Engineer: This site poses a mixed chemical problem: a methionine and a phenylalanine offer greasy surface, while lysines and an arginine bring positive charge to the same interface. The target is a thioredoxin-dependent peroxiredoxin from Candidatus Dojkabacteria, and the binder is a helical minibinder of 66 residues.

The target sequence is: MLQAGDKAPLDIQLDTESQPRKLRDLLGTYTVLYFYPKDNTPGCTVQACSLRDYKEEITKAGAQIIGVSKDGIKSHKNFREKHNLNFELWSDTDTELMKAFGTLVEKSMFGKKYLGTKRSTFLISPEGTIIKVWPDADPKDHGLEILTALKQETAT

The starting design is: GPAFNEAEMAIVRDYVAEWLEQNGYSEELIRHIRSPDATMDSMDELFQDNGVDFEKLNRYVIRKLQ

Backbone model:
């Protein structure tokens, strides 16, 4: 998993509901980039809704929020509409961004191996450097946790 | 070995849902498991969130798939 001080991979392009995106497009602001297993599951919903509820304050503190999962664009659109999410979701169906961040874990269930998404969050500087990592993010109160960390980073 | 295909995933969802029903877990959990959108990764998250006895569930499903 990438660590604080590492450069984020800027040029991996992912599909979105509007236009293809890469982290280079977001330079000049802080970015809260979080990885989650699956749209519309209870834990992922709690996490997204917490970030939604704090989005205005996070934006005022100088950051934008991006969620990343293996789900396709149609699933992301439905997830955003169902829960009134107010930030972008990026589709990493080929897991290229997850591989680069190191957020994939090999798991085994029911006698089969699969690649699972580790719930994790990265705070990325306006220059593209990772400044804080939550390698095992707690979905409860995550918006407040992120806002608190962002305020410490941007303290005036 | 290779991952479960969609036909196998449908069978897995049914076995998981049956075991959860037999062991008194909530209807809301069971609805999420029965969804055609449920994946191995999403089911693992649901088990952790709901305190599912994964060791017993895992053995049950493996036996049913044999």
């Amino acid at each position: 998993m990438l660590q604080a001080g590492d450069k984020a991979p800027l040029d991996i392009q992912l599909d979105t509901e509007s236009q293809p995106r890469k982290l280079r497009d977001l330079l000049g602001t802080y970015t809260v980039l979080y990885f989650y297993p699956k749209d519309n599951t209870p834990g992922c919903t709690v996490q997204a809704c917490s970030l939604r509820d704090y989005k205005e304050e996070i934006t005022k503190a100088g950051a934008q929020i991006i969620g990343v999962s293996k789900d396709g664009i149609k699933s992301h659109k439905n997830f955003r509409e169902k829960h009134n999410l107010n930030f972008e979701l990026w589709s990493d169906t080929d897991t290229e961004l997850m591989k680069a961040f190191g957020t994939l874990v090999e798991k085994s269930m029911f006698g089969k191996k699969y690649l699972g998404t580790k719930r994790s969050t990265f705070l990325i500087s306006p220059e593209g450097t990772i400044i804080k990592v939550w390698p095992d993010a707690d979905p409860k109160d995550h918006g407040l946790e992120i806002l608190t960390a962002l305020k410490q980073e941007t303290a005036t | 070995g290779p991952a479960f295909n969609e036909a196998e995933m449908a069978i897995v969802r049914d076995y998981v849902a049956e075991w959860l029903e037999q062991n008194g877990y909530s209807e809301e959990l069971i609805r999420h498991i029965r969804s055609p959108d449920a994946t191995m990764d999403s089911m693992d998250e649901l088990f952790q969130d709901n305190g599912v006895d994964f060791e017993k569930l895992n053995r049950y499903v493996i036996r049913k798939l044999q």

How do the two meet?

Analyst: The structures are computed rather than measured, and so is every verdict on whether a change strengthens, weakens or preserves binding. The binder's helices 1, 3 and 4 surround target M109 and F110 with mostly nonpolar side chains. Helix 3 also presents D41, D44 and E45 to target K107 and R119. Each mutant is built on the best design so far, the incumbent, and its changes carry forward only if it scores above that design.

Engineer: What does D to T at position 44 do?

Analyst: The mutant scores far below the incumbent. Binder D44, in helix 3, forms a salt bridge with target K107 and rests against M109. With threonine, the binder cannot be placed reliably. Losing the negative charge beside that lysine is a likely cause.

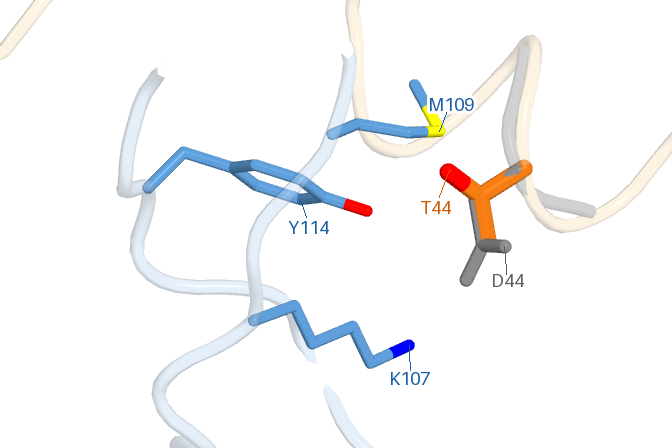
D to T at position 44, overlaid on the earlier pose, with the old side chain gray, the new one orange and target K107, M109 and Y114 blue. The close-ups each come from a single predicted structure, whose polar contacts are dashed; the text follows the consensus of the predictions, so the two can differ.

Engineer: And D to Q at position 37, with T to Y at position 39?

Analyst: That scores below the incumbent. Both are loop positions. Q37 loses the backbone hydrogen bond to target K38, and Y39 finds no lasting partner where threonine grazed that lysine. Helix 3 also gives up contacts with target K107, M109 and Y114. Neither change can be blamed alone.

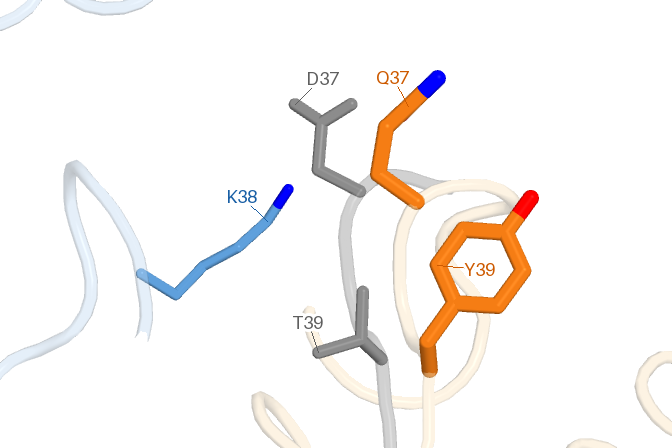
D to Q at position 37 and T to Y at position 39, with target K38.

Engineer: What about L to H at position 57 and I to L at position 62?

Analyst: The pair scores far below the incumbent. Both original residues, in helix 4, lie against target F110, and the mutant has no dependable docking arrangement. Polar histidine may suit that greasy contact poorly, though its effect is not isolated.

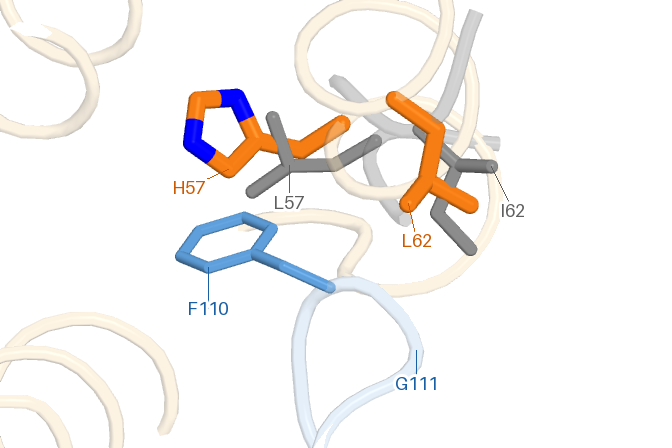
L to H at position 57 and I to L at position 62, with target F110 and G111.

Engineer: Take D to E at position 44, D to N at position 49 and V to N at position 61.

Analyst: Together they score below the incumbent. E44 keeps the salt bridge to target K107 but leaves M109, N49 still only brushes target G43, and N61 still meets target F110. Despite small gains elsewhere, binder D37 loses its hydrogen bond. An amide replacing valine against the phenyl ring could be part of the cost.

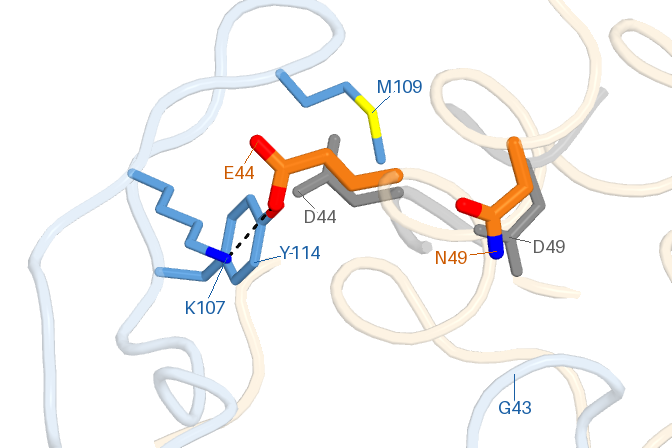
D to E at position 44 and D to N at position 49, with target G43, K107, M109 and Y114.

Engineer: How do P to H at position 2, F to W at position 4 and D to T at position 41 fare?

Analyst: They score far below the incumbent. In the opening loop, H2 loses the backbone hydrogen bond to target K112, while W4 keeps that lysine but loses target F110. On helix 3, D41 pairs with target K107, touches Y114 and G116, and hydrogen-bonds to the T117 backbone. Its replacement meets only target P37. Any of these losses could contribute.

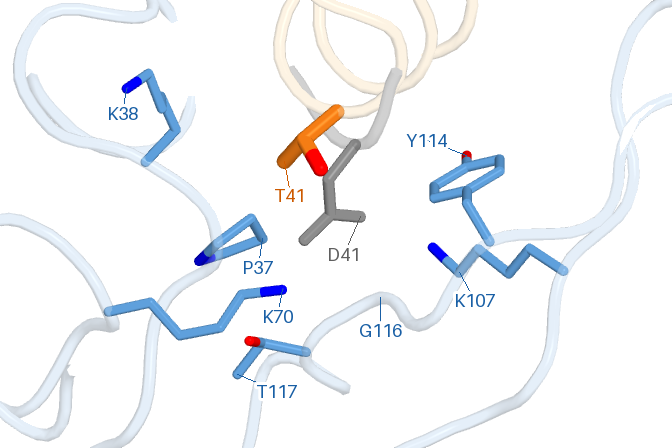
D to T at position 41, with target P37, K107, Y114, G116 and T117.

Engineer: And D to F at position 41, L to S at position 57 and I to N at position 62?

Analyst: This mutant scores far below the incumbent, and its placement is too uncertain to give contacts. It removes an acid from a polar patch and makes two neighbours of target F110 polar, so it plausibly mismatches both regions.

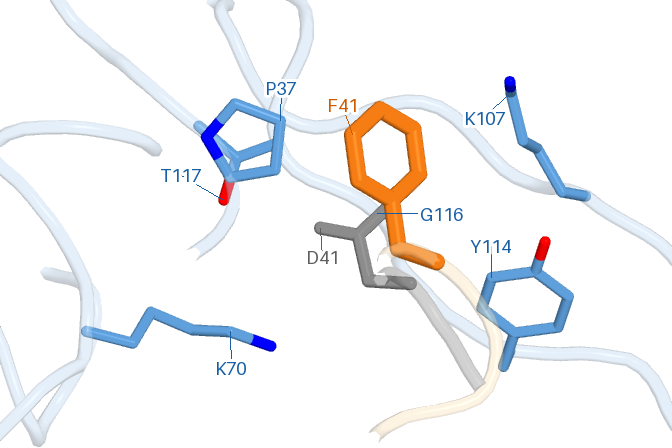
D to F at position 41, with target K70, K107, Y114 and T117.

Engineer: What about D to M at position 41 alone?

Analyst: It scores below the incumbent. Methionine lies against target P37, K70, G116 and T117, but gives up aspartate's salt bridge and its hydrogen bond to the target backbone. Nonpolar contact apparently does not repay those losses.

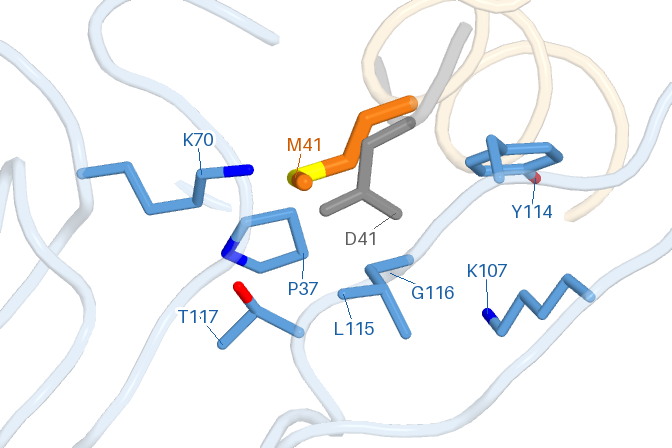
D to M at position 41, with target P37, K70, K107, G116 and T117.

Engineer: Consider P to K at position 2, H to L at position 32 and E to Y at position 45.

Analyst: That scores above the incumbent, so all three carry forward. On helix 3, Y45 keeps the contact with target P37 and trades glutamate's links to target T41 and R119 for a hydrogen bond to the T117 backbone. K2 loses a backbone hydrogen bond and only skims target K112, while L32, in helix 2, skims target N40 as histidine did. Binder D41 leaves target K107 and engages T117 more fully, and binder D44 gains a hydrogen bond to target Y114. Tyrosine's ring and hydroxyl look well suited here, but no mutant isolates their contribution.

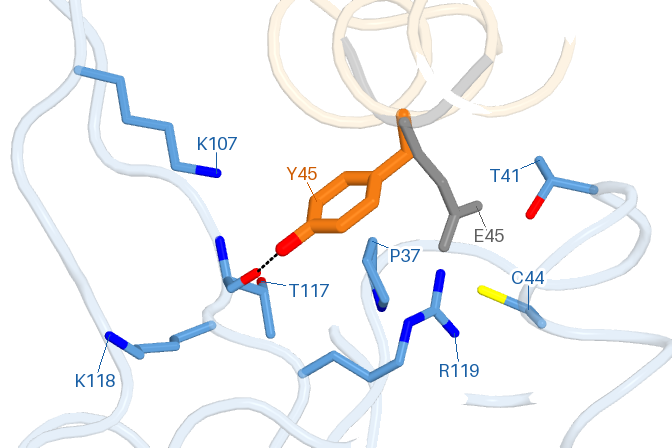
E to Y at position 45, with target P37, T41, T117 and R119.

Engineer: What does L to F at position 57 give?

Analyst: A score far below the incumbent. Phenylalanine still contacts target F110, but binder D41 and D44 lose their new interactions with target T117 and Y114, and D41 returns to target K107. The larger ring may shift how the whole binder sits.

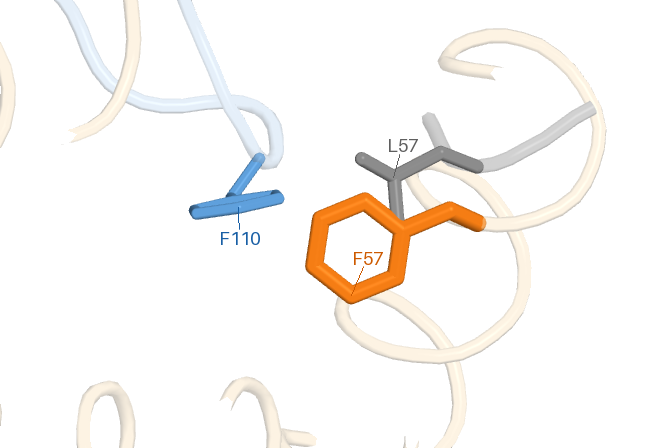
L to F at position 57, with target F110.

Engineer: And D to G at position 37 with D to R at position 41?

Analyst: They score far below the incumbent. The aspartates hydrogen-bond to target K38 and T117, and no trustworthy complex emerges without them. Arginine may be repelled by nearby target lysines, and glycine may loosen the binder's loop.

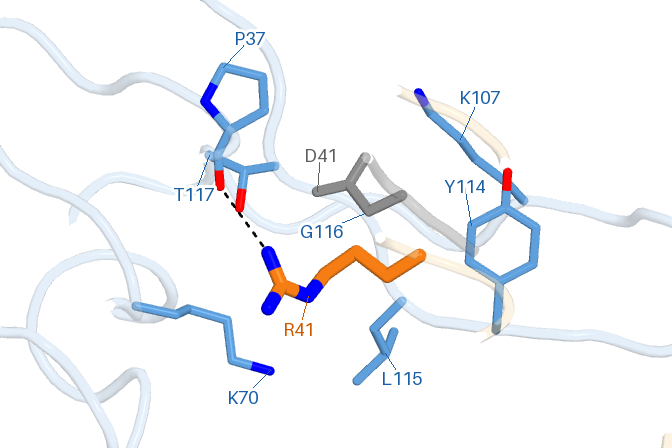
D to R at position 41, with target K70, K107, Y114 and T117.

Engineer: How about V to N at position 12?

Analyst: This one scores below the incumbent. Asparagine, in helix 1, still touches target F110, but binder F4 loses that ring. A new salt bridge from binder E8 to target K112 does not make up the difference. Burying an amide against a nonpolar ring probably costs more than burying valine.

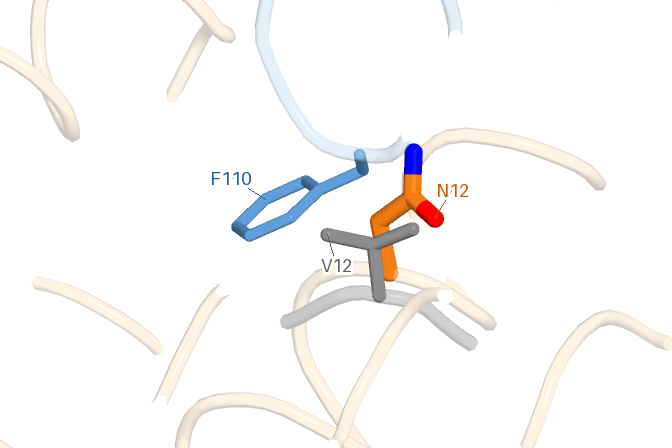
V to N at position 12, with target F110.

Engineer: What follows from D to K at position 41?

Analyst: The mutant scores far below the incumbent. Aspartate hydrogen-bonds to target T117, whereas lysine leaves the binder without a credible position. Lysine cannot accept those bonds and brings positive charge near target K70 and K107, which may explain why it costs more than neutral methionine did.

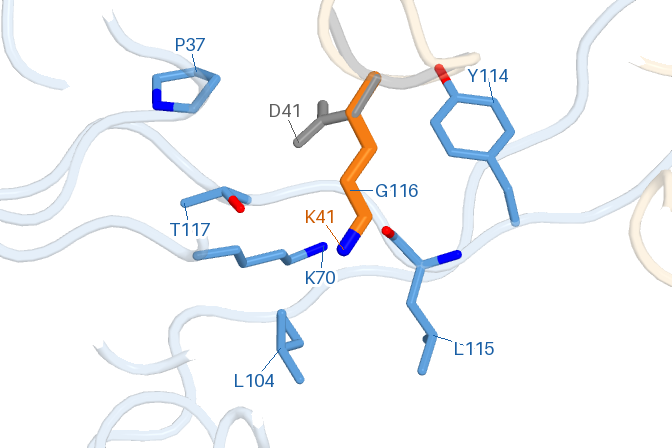
D to K at position 41, overlaid on the earlier pose, with target K70, Y114, G116 and T117.

Engineer: And D to E at position 49?

Analyst: It scores above the incumbent and takes its place. E49, in helix 3, keeps the hydrogen bond that D49 now makes to the backbone of target G43 and adds a salt bridge to target R119. Binder Y45 also gains a hydrogen bond to that arginine's backbone. The extra methylene seems to provide useful reach.

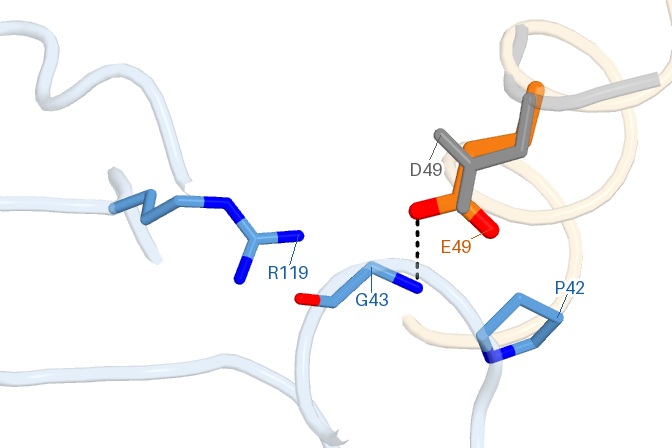
D to E at position 49, with target P42, G43 and R119.

Engineer: What about T to D at position 39 and D to E at position 53?

Analyst: The pair scores above the incumbent, and both loop changes stay. D39 forms a salt bridge with target K38, where threonine had no stable contact. Position 53 has no regular target partner before or after, and binder D44 loses its contact with target M109. The new charge pair is the likelier explanation, but the changes are not separated.

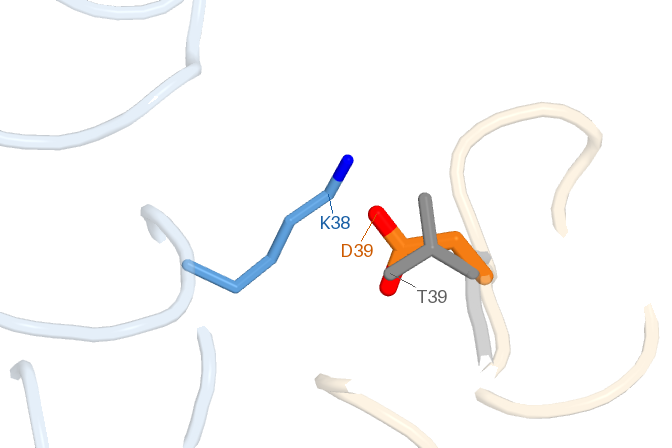
T to D at position 39, with target K38.

Engineer: Then D to E at position 39?

Analyst: That scores below the incumbent. Glutamate keeps the salt bridge to target K38, but binder D41 switches from target K70, its current partner, to K107 and loses part of its hold on T117. The longer side chain may satisfy one lysine at the expense of the neighbouring geometry.

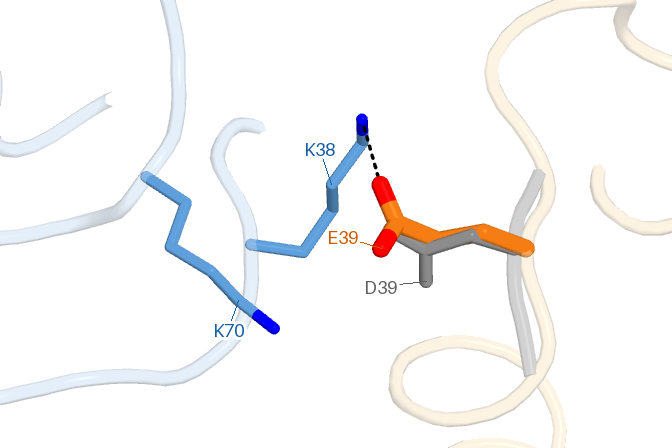
D to E at position 39, with target K38 and K70.

Engineer: How do F to Q at position 54 and N to Q at position 58 fare?

Analyst: These helix 4 changes score below the incumbent. F54 sits against target M109, which Q54 hardly reaches. Q58 preserves the contact with target F110 and the hydrogen bond to its backbone, and adds contact with M109. Losing the aromatic cover is thus the more plausible cost, though it is not isolated.

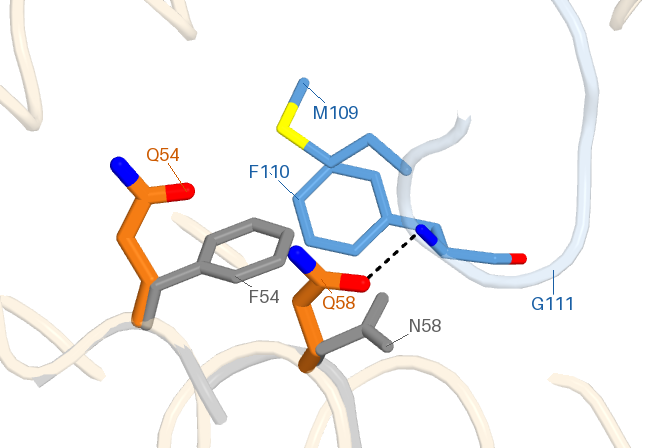
F to Q at position 54 and N to Q at position 58, with target M109, F110 and G111.

Engineer: And L to S at position 57 by itself?

Analyst: It scores far below the incumbent. The binder adopts a different pose, with position 57 leaving target F110 and making only glancing contact with target K82 and H83. Serine is probably too small and polar to maintain the pocket around the ring.

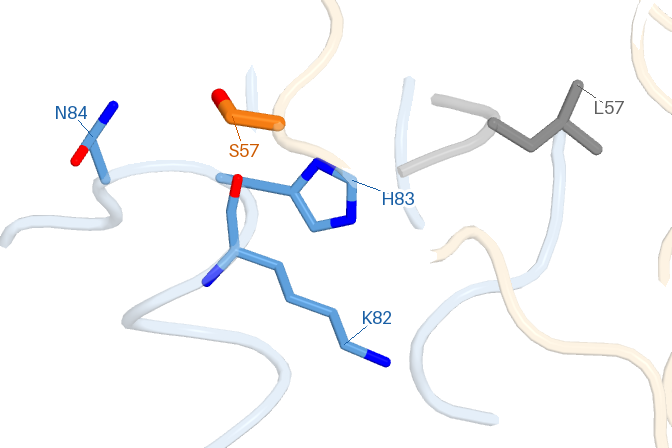
L to S at position 57, with the old binder overlaid on the new pose beside target K82, H83 and N84.

Engineer: Take Y to M at position 45, F to Y at position 54 and L to Y at position 57.

Analyst: The combination scores far below the incumbent, with no reliable model of the complex. Methionine lacks the hydroxyl for Y45's bonds to the target backbone at T117 and R119, and the new tyrosines add bulk and polarity beside target M109 and F110. Their separate shares are unknown.

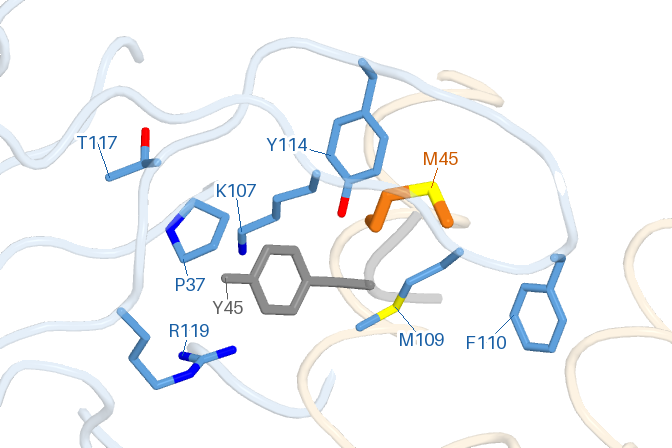
Y to M at position 45, with target P37, T117 and R119.

Engineer: What about D to I at position 39 and D to R at position 44?

Analyst: They score far below the incumbent. I39 loses the salt bridge to target K38. R44 leans on target M109 instead of bonding to K107 and Y114, and binder D41 loses target K70 and some contact with T117. Removing two acids and adding a base likely clashes with this lysine-rich surface.

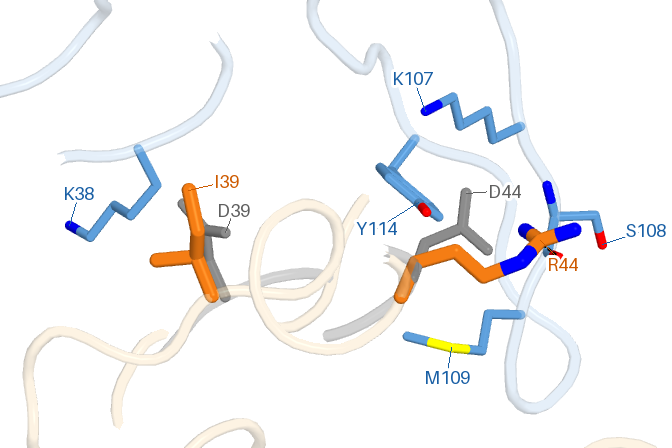
D to I at position 39 and D to R at position 44, with target K38, K107, M109 and Y114.

Engineer: Which design comes out best overall?

Analyst: The one carrying K2, L32, D39, Y45, E49 and E53. It scores far above the starting design, and its interface is predicted with confidence.

Its sequence is: GKAFNEAEMAIVRDYVAEWLEQNGYSEELIRLIRSPDADMDSMDYLFQENGVEFEKLNRYVIRKLQ

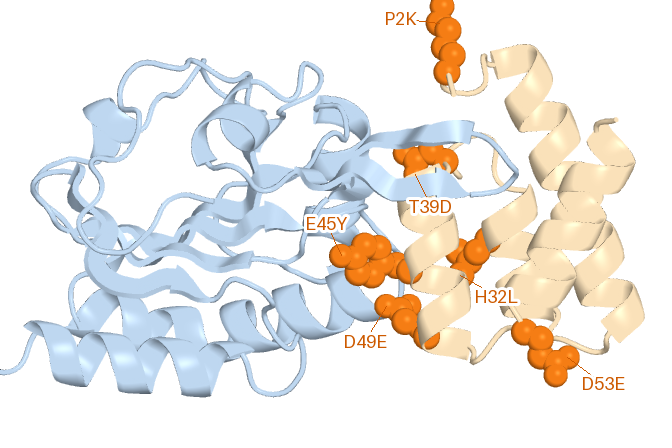
The final complex, with the target pale blue, the binder pale orange and side chains that differ from the start as orange spheres.

Engineer: So what does this target want from a binder?

Analyst: The predictions favor a close-fitting nonpolar pocket around target M109 and F110, built from binder F4, V12, V16, M40, F47, F54, L57, V61 and I62, with N58 bonding to the target backbone. Leucine is preferred at position 57, where both a larger ring and a small polar residue are very costly.

They also favor short acids facing the lysines: binder D39 for target K38, binder D41 for target K70 and T117, and binder D44 for target K107 and Y114. Alongside these, the best design has tyrosine at position 45, covering target P37 and bonding to backbone. Glutamate is preferred to aspartate at position 49, near target G43, although its salt bridge to R119 is absent from the final model.

For predicted binding, avoid polar replacements in the pocket, and avoid neutralizing or reversing the charge at positions 41 and 44. Match each acid's length to its position, since the extra methylene that helps at 49 hurts at 39.